The binder covers a patch of helix, strand and loop on a putative bacterial pterin-4-alpha-carbinolamine dehydratase, a surface that mixes hydrophobic and polar side chains. The binder is a 125-residue nanobody, numbered sequentially along its chain. All structures and effects described here come from computational prediction, not from measurement.

Target sequence: MSPLSFQELESELKQLNGWTIENGKLHRAYQFPSFVEAFGFMSSLALVSEALGHHPEWFNVYNRVTIDLTTHDAGGITSKDIEWARKANQLEQFP

Starting nanobody: QVQLQESGGGLVQAGGSLRLSCAASGRSFSDYDMGWFRQAPGKEREFVATIFRSGLIKYYTDSVKGRFTISRDNAKNTVYLQMNSLKPDDTAVYYCAAIREIKHEPLEESEVEYWGQGTQVTVSS

Computed backbone of the complex, before any changes:
Amino acid sequence: MSPLSFQELESELKQLNGWTIENGKLHRAYQFPSFVEAFGFMSSLALVSEALGHHPEWFNVYNRVTIDLTTHDAGGITSKDIEWARKANQLEQFP
Amino acid sequence: QVQLQESGGGLVQAGGSLRLSCAASGRSFSDYDMGWFRQAPGKEREFVATIFRSGLIKYYTDSVKGRFTISRDNAKNTVYLQMNSLKPDDTAVYYCAAIREIKHEPLEESEVEYWGQGTQVTVSS
């Protein structure tokens, strides 16, 4: 699987509200009203991660979650990263 | 022709913050990727950060990651560099750069189409 080109990434990001690319990784930071909501979000995405066979680099402190996505085997951002981010946005829309 | 004018430089103590602005005039700002370079006395000008025209793709040199944030406002034809946790090693003249299309990481000086005049940032210990 090949990494997306800069043009492809620009196009995908237009459809991917809230996500940016920071130093070659697909990036988003979330802030929730509470730790429980932050942890619940991560728990739901753990199930998504297993279903997709693709897992984020992420970090949680209290009510904040930061997420970075890359496909290490490909050396960049692939459609797997985009699909994961899309699922995260869908979960946000239907909490 | 695109003309670039930096502002927001000055003297600040180590650990402090500054926000640089670069106002663009002339041709459409939204057609350009933008960047910041810096040049310390006696050194070559070096890449600091870039931002693609969408504002969604950003790159930083390693020494500023986590401390500097590049952003842009296409409606105001302005690019910004928020500099936090400043160190004496950040002392330099900071140049705004306009690029027709970024092709390299890190951005090479030869890719820059238009340069600003520079703004001095001095970080005292």

Initially, CDR2 makes most of the contacts, with helical target residues F6, E10 and L13, strand residue I21 and loop residue N23. Below, residues belong to the binder unless assigned to the target.

The first mutant combines R to P at position 53 (CDR2), which has no stable contact, with I to V at position 102 (CDR3), which grazes target F6. These replacements presumably make the binder superior to the starting design, and both are kept. Neither new residue holds a contact, but I57 and H104 now rest against target F6, suggesting an indirect effect on the loops.

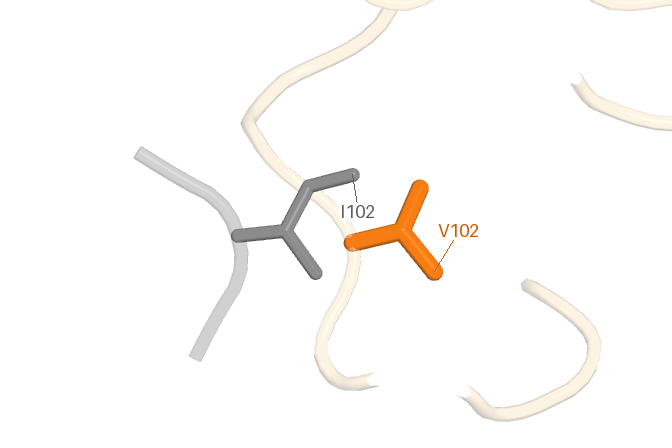
I to V at position 102, with no target residue near enough to draw; close-ups show old side chains gray, new ones orange and target residues blue. The close-ups each come from a single predicted structure, whose polar contacts are dashed; the text follows the consensus of the predictions, so the two can differ.

S54 hydrogen-bonds to target E10, while I57 lies against target F6, E10, L13 and I21. If we introduce S to H at position 54 and I to L at position 57, we expect much looser binding. No reliable pose emerges. Histidine may be too bulky, or leucine's different branching may fit poorly.

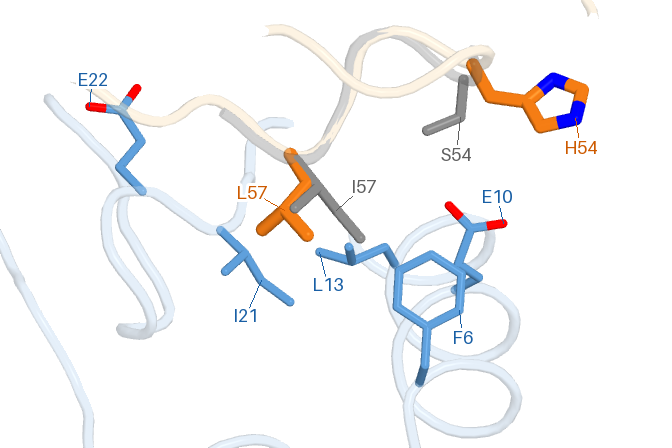
S to H at position 54 and I to L at position 57, overlaid on the earlier pose near target F6, E10, L13 and I21.

L56 packs against target L13 and pairs its backbone with target I21. The mutant with L to Q at position 56 and I to N at neighboring position 57 is modelled as a far weaker binder. It has no dependable placement, plausibly because two polar amides cover a hydrophobic patch poorly.

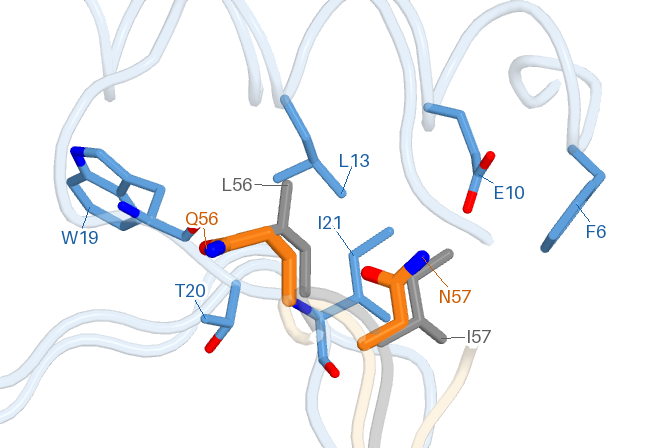
L to Q at position 56 and I to N at position 57, overlaid near target L13 and I21.

When L to W at position 56, beside target L13, accompanies Y to N at position 59, beside target N23, predicted binding weakens sharply. The pose becomes uncertain. Tryptophan may crowd the site, though losing the tyrosine ring could also matter.

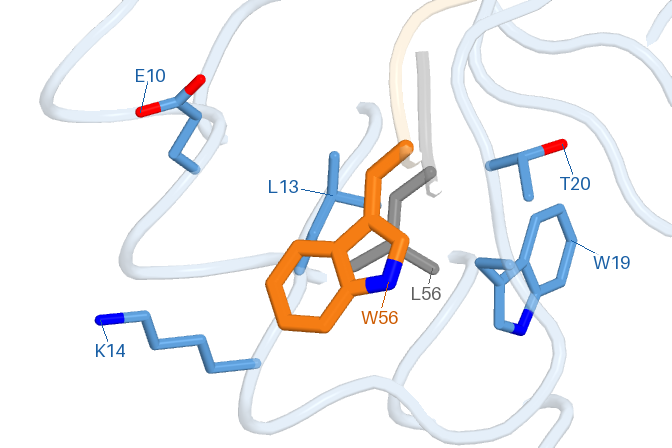
L to W at position 56, with target E10, L13 and W19.

K58 forms backbone hydrogen bonds with target I21 and N23 and leans on target E22, while H104 touches target F6. The computed effect of K to R at position 58 with H to E at position 104 is favorable, and this becomes the best design so far. R58 retains those contacts and adds a salt bridge to target E22, a likely contributor, whereas E104 has no stable contact. S54 gains a backbone bond to target E10, Y59 reaches target F6 and G24, and I57 leaves F6.

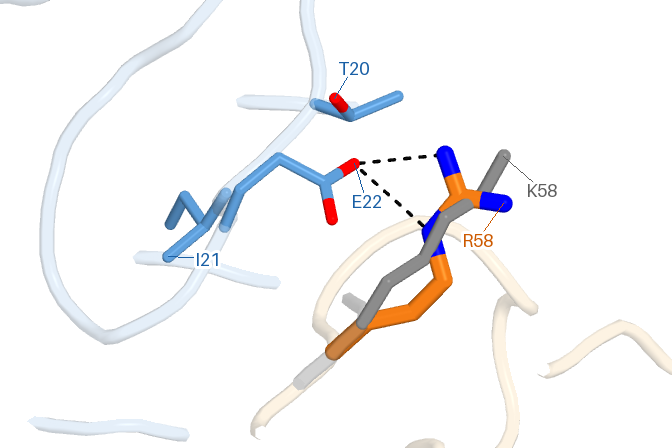
K to R at position 58, with target T20, I21 and E22.

S54 now bonds twice to target E10, and L56 still covers target L13. S to G at position 54 with L to I at position 56 presumably makes the binder far inferior to the best design so far. No convincing pose remains. Glycine lacks the hydroxyl, and isoleucine branches closer to the backbone, so either could disturb the fit.

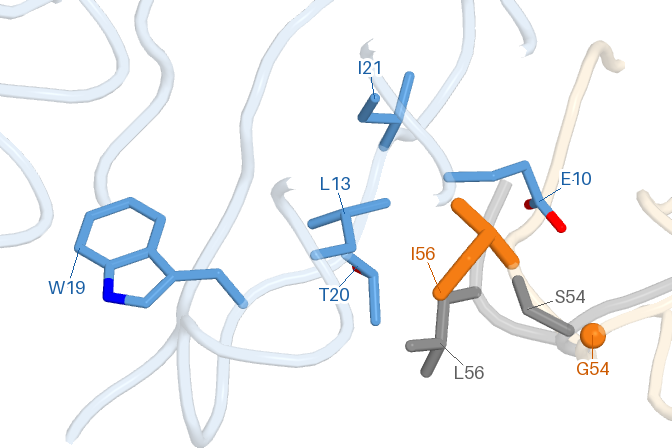
S to G at position 54 and L to I at position 56, overlaid near target E10, L13 and I21.

If we introduce S to Y at position 54, the partner of target E10, and K to L at position 103, which brushes target F6, we expect much looser binding. Y54 lies against target E10 and K14 without serine's hydrogen bonds, and L103 has no lasting contact. Packing apparently does not make up for the lost bonds.

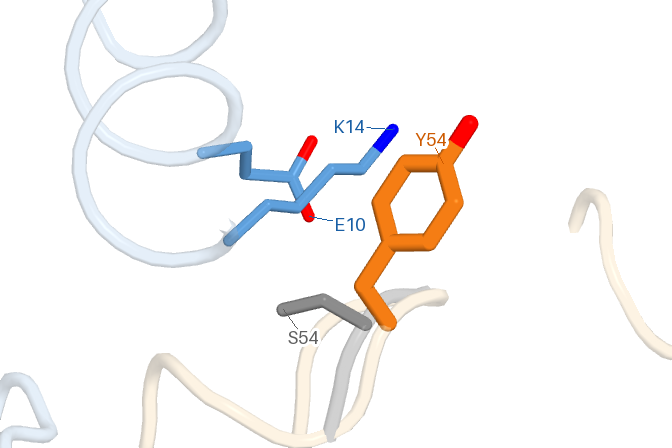
S to Y at position 54, with target E10 and K14.

The next mutant carries L to Y at position 56, next to target L13, and V to I at position 102, now at the fringe of target F6. It is modelled as a far weaker binder and lacks a reliable pose. Since the starting design accommodates I102, tyrosine is the likelier cause.

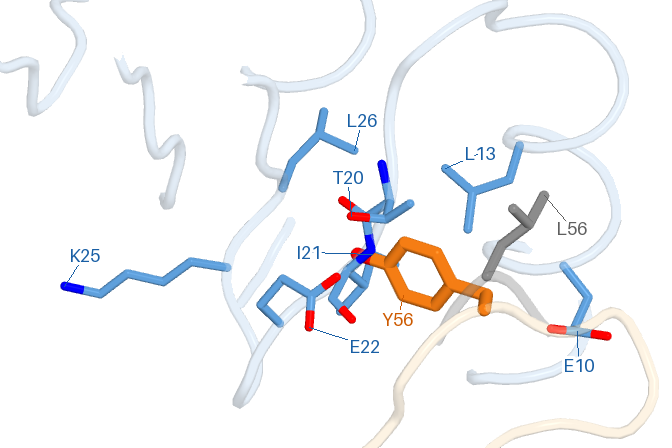
L to Y at position 56, overlaid near target L13, T20 and I21.

When those same contacts are altered by L to I at position 56 and V to S at position 102, binding should weaken greatly. Again the placement is uncertain. Both mutants containing I56 fare badly, suggesting that leucine's shape matters as well as its hydrophobicity, though neither isolates the replacement.

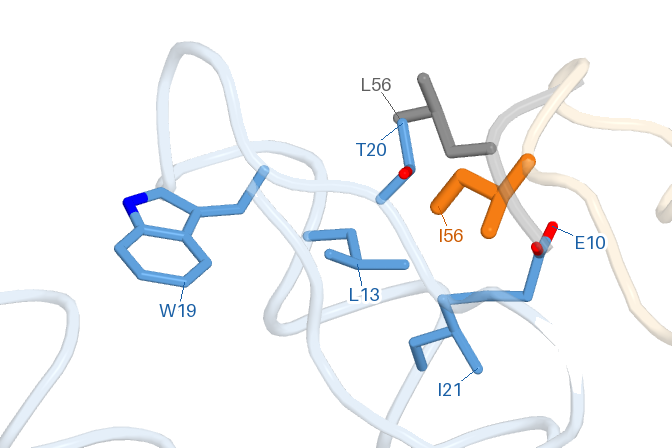
L to I at position 56, overlaid near target L13 and I21.

P53 only skims target E10, and E104 has no stable contact. The predicted effect of P to R at position 53 with E to G at position 104 is neutral, and neither is kept. R53 skims target E10 too, and G104 grazes target F6. F52 gains contact with target E10 as S54 loses its backbone bond there. Both altered positions seem peripheral.

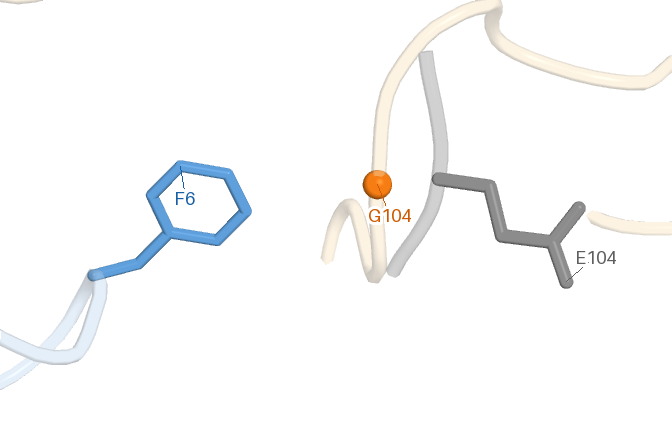
E to G at position 104, with target F6.

R to Q at position 58, the salt-bridge partner of target E22, is paired with E to S at position 101, which has no persistent contact. This presumably leaves the binder far inferior to the best design so far. No trustworthy pose is found, perhaps because neutral glutamine cannot complement the target's negative charge.

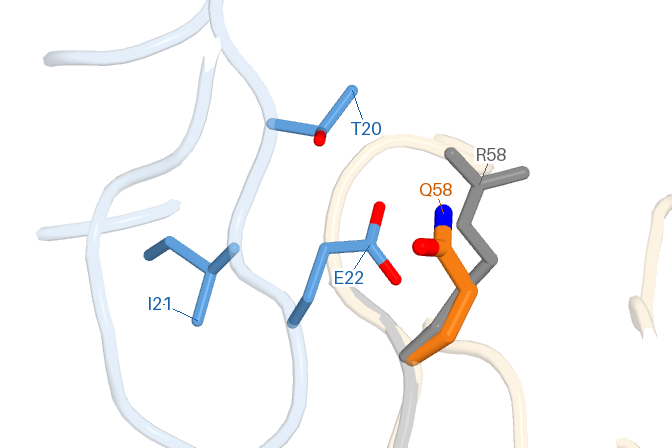
R to Q at position 58, overlaid near target I21 and E22.

If we introduce P to N at position 53, at the edge of target E10, and R to S at position 58, facing target E22, we expect much looser binding. The pose is again unresolved. Serine offers neither the length nor the charge that lysine and arginine share, a plausible explanation.

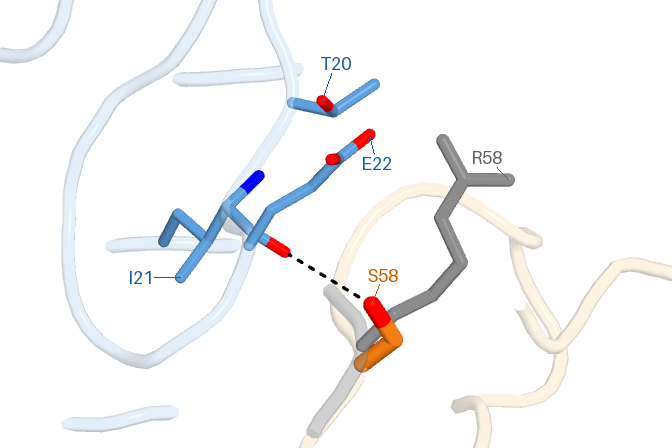
R to S at position 58, with target I21 and E22.

In CDR1, neither S28 nor D33 holds a target contact. The mutant with S to G at position 28 and D to I at position 33 is modelled as a stronger binder, and both replacements are carried forward. The new residues also lack stable contacts, so the interface does not explain the gain.

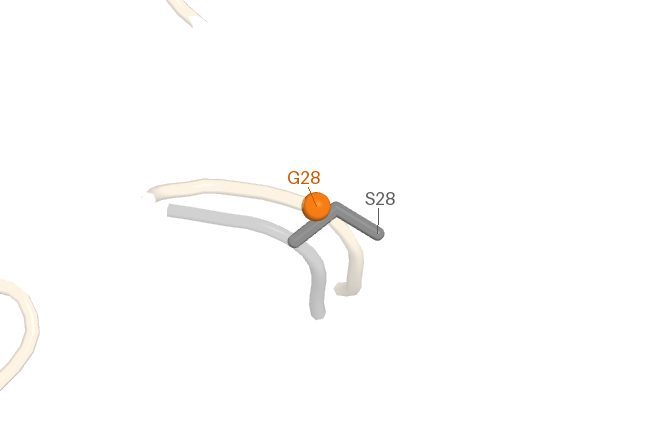
S to G at position 28, with no target residue near enough to draw.

When S to N at position 54 and R to G at position 58 replace the partners of target E10 and E22, binding should weaken drastically. No credible pose results. Asparagine may not reproduce serine's bonding geometry, while glycine removes the charge and may loosen the paired backbone.

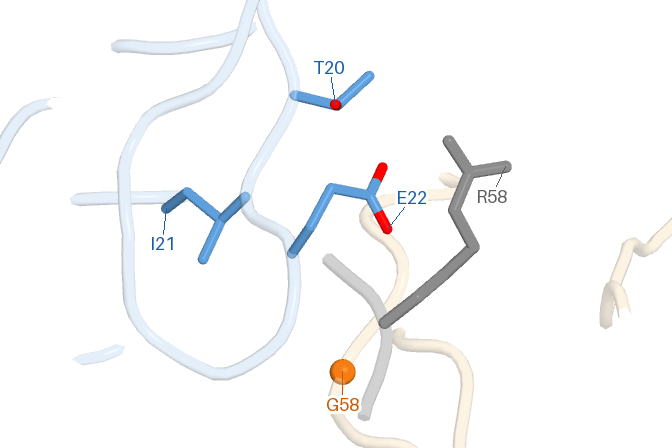
R to G at position 58, overlaid near target I21 and E22.

F52 rests on target F6, and I57 now spans target L9, E10, L13 and I21. The computed effect of F to H at position 52 with I to N at position 57 is strongly unfavorable. H52 still meets target F6, but N57 retains only target I21. Y59 leaves target F6 and Y60 settles against target N23. Lost hydrophobic cover over the helix is the probable cost.

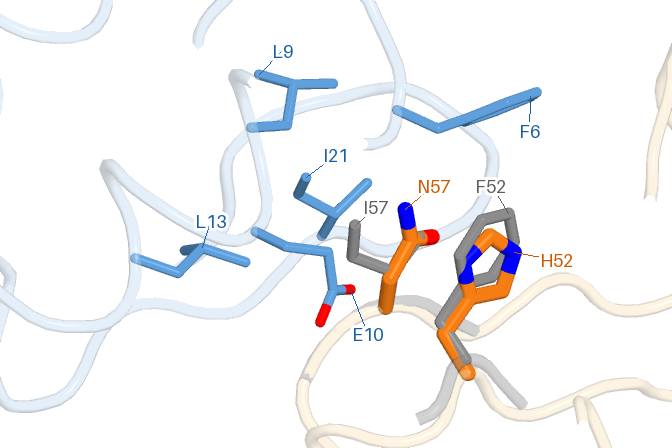
F to H at position 52 and I to N at position 57, with target F6, L9, L13 and I21.

In CDR3, E105 and P106 have no stable contacts. E to Y at position 105 with P to E at position 106 presumably makes the binder superior to the best design so far, and both are kept. Y105 packs against target F6, I21 and G24, while Y59 gives up F6 and G24 and Y60 packs against target N23. The new ring probably suits this nonpolar surface, although E106, itself without stable contacts, may help by reshaping the loop.

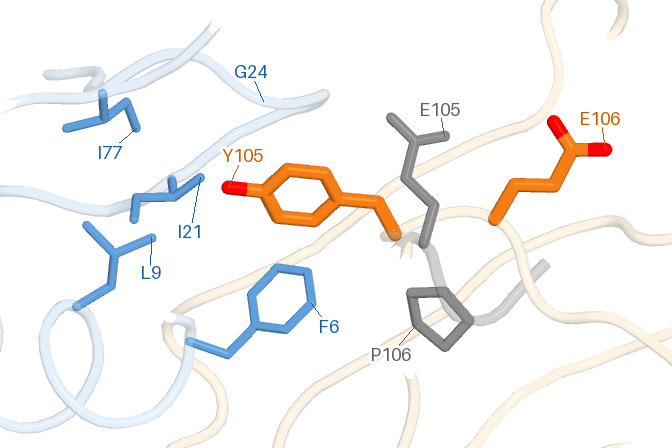
E to Y at position 105 and P to E at position 106, with target F6, I21 and G24.

This mutant is the best overall, with a confidently modelled interface and far better predicted binding than the starting design.

Final nanobody: QVQLQESGGGLVQAGGSLRLSCAASGRGFSDYIMGWFRQAPGKEREFVATIFPSGLIRYYTDSVKGRFTISRDNAKNTVYLQMNSLKPDDTAVYYCAAIREVKEYELEESEVEYWGQGTQVTVSS

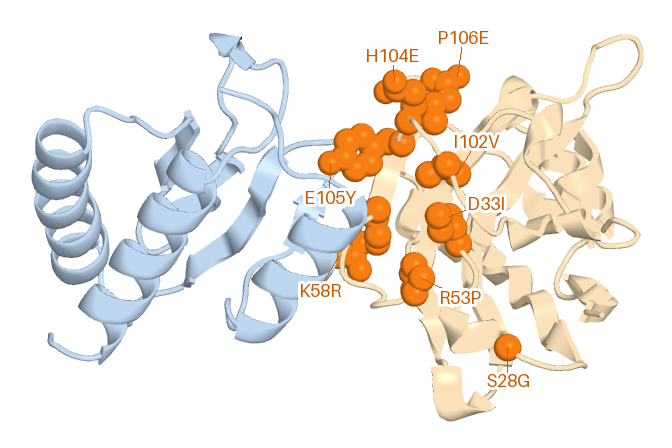
The final complex, with the target pale blue, the binder pale orange and side chains that differ from the start as orange spheres.

The predictions favor a binder that covers target F6, L13 and I21 with well-fitted hydrophobic side chains: F52, L56, I57 and Y105, with V102 alongside. They favor a small hydrogen-bonding serine at position 54 for target E10 and a long positive residue, probably best arginine, at position 58 for target E22. Backbone bonds from positions 56 and 58 secure target I21 and N23, and Y59, Y60 and K65 surround the latter. Because the replacements all come in pairs, individual preferences remain inferences. Within that limit, the predictions argue against replacing S54, losing the charge at position 58, or giving positions 56 and 57 polar, bulkier or differently branched side chains.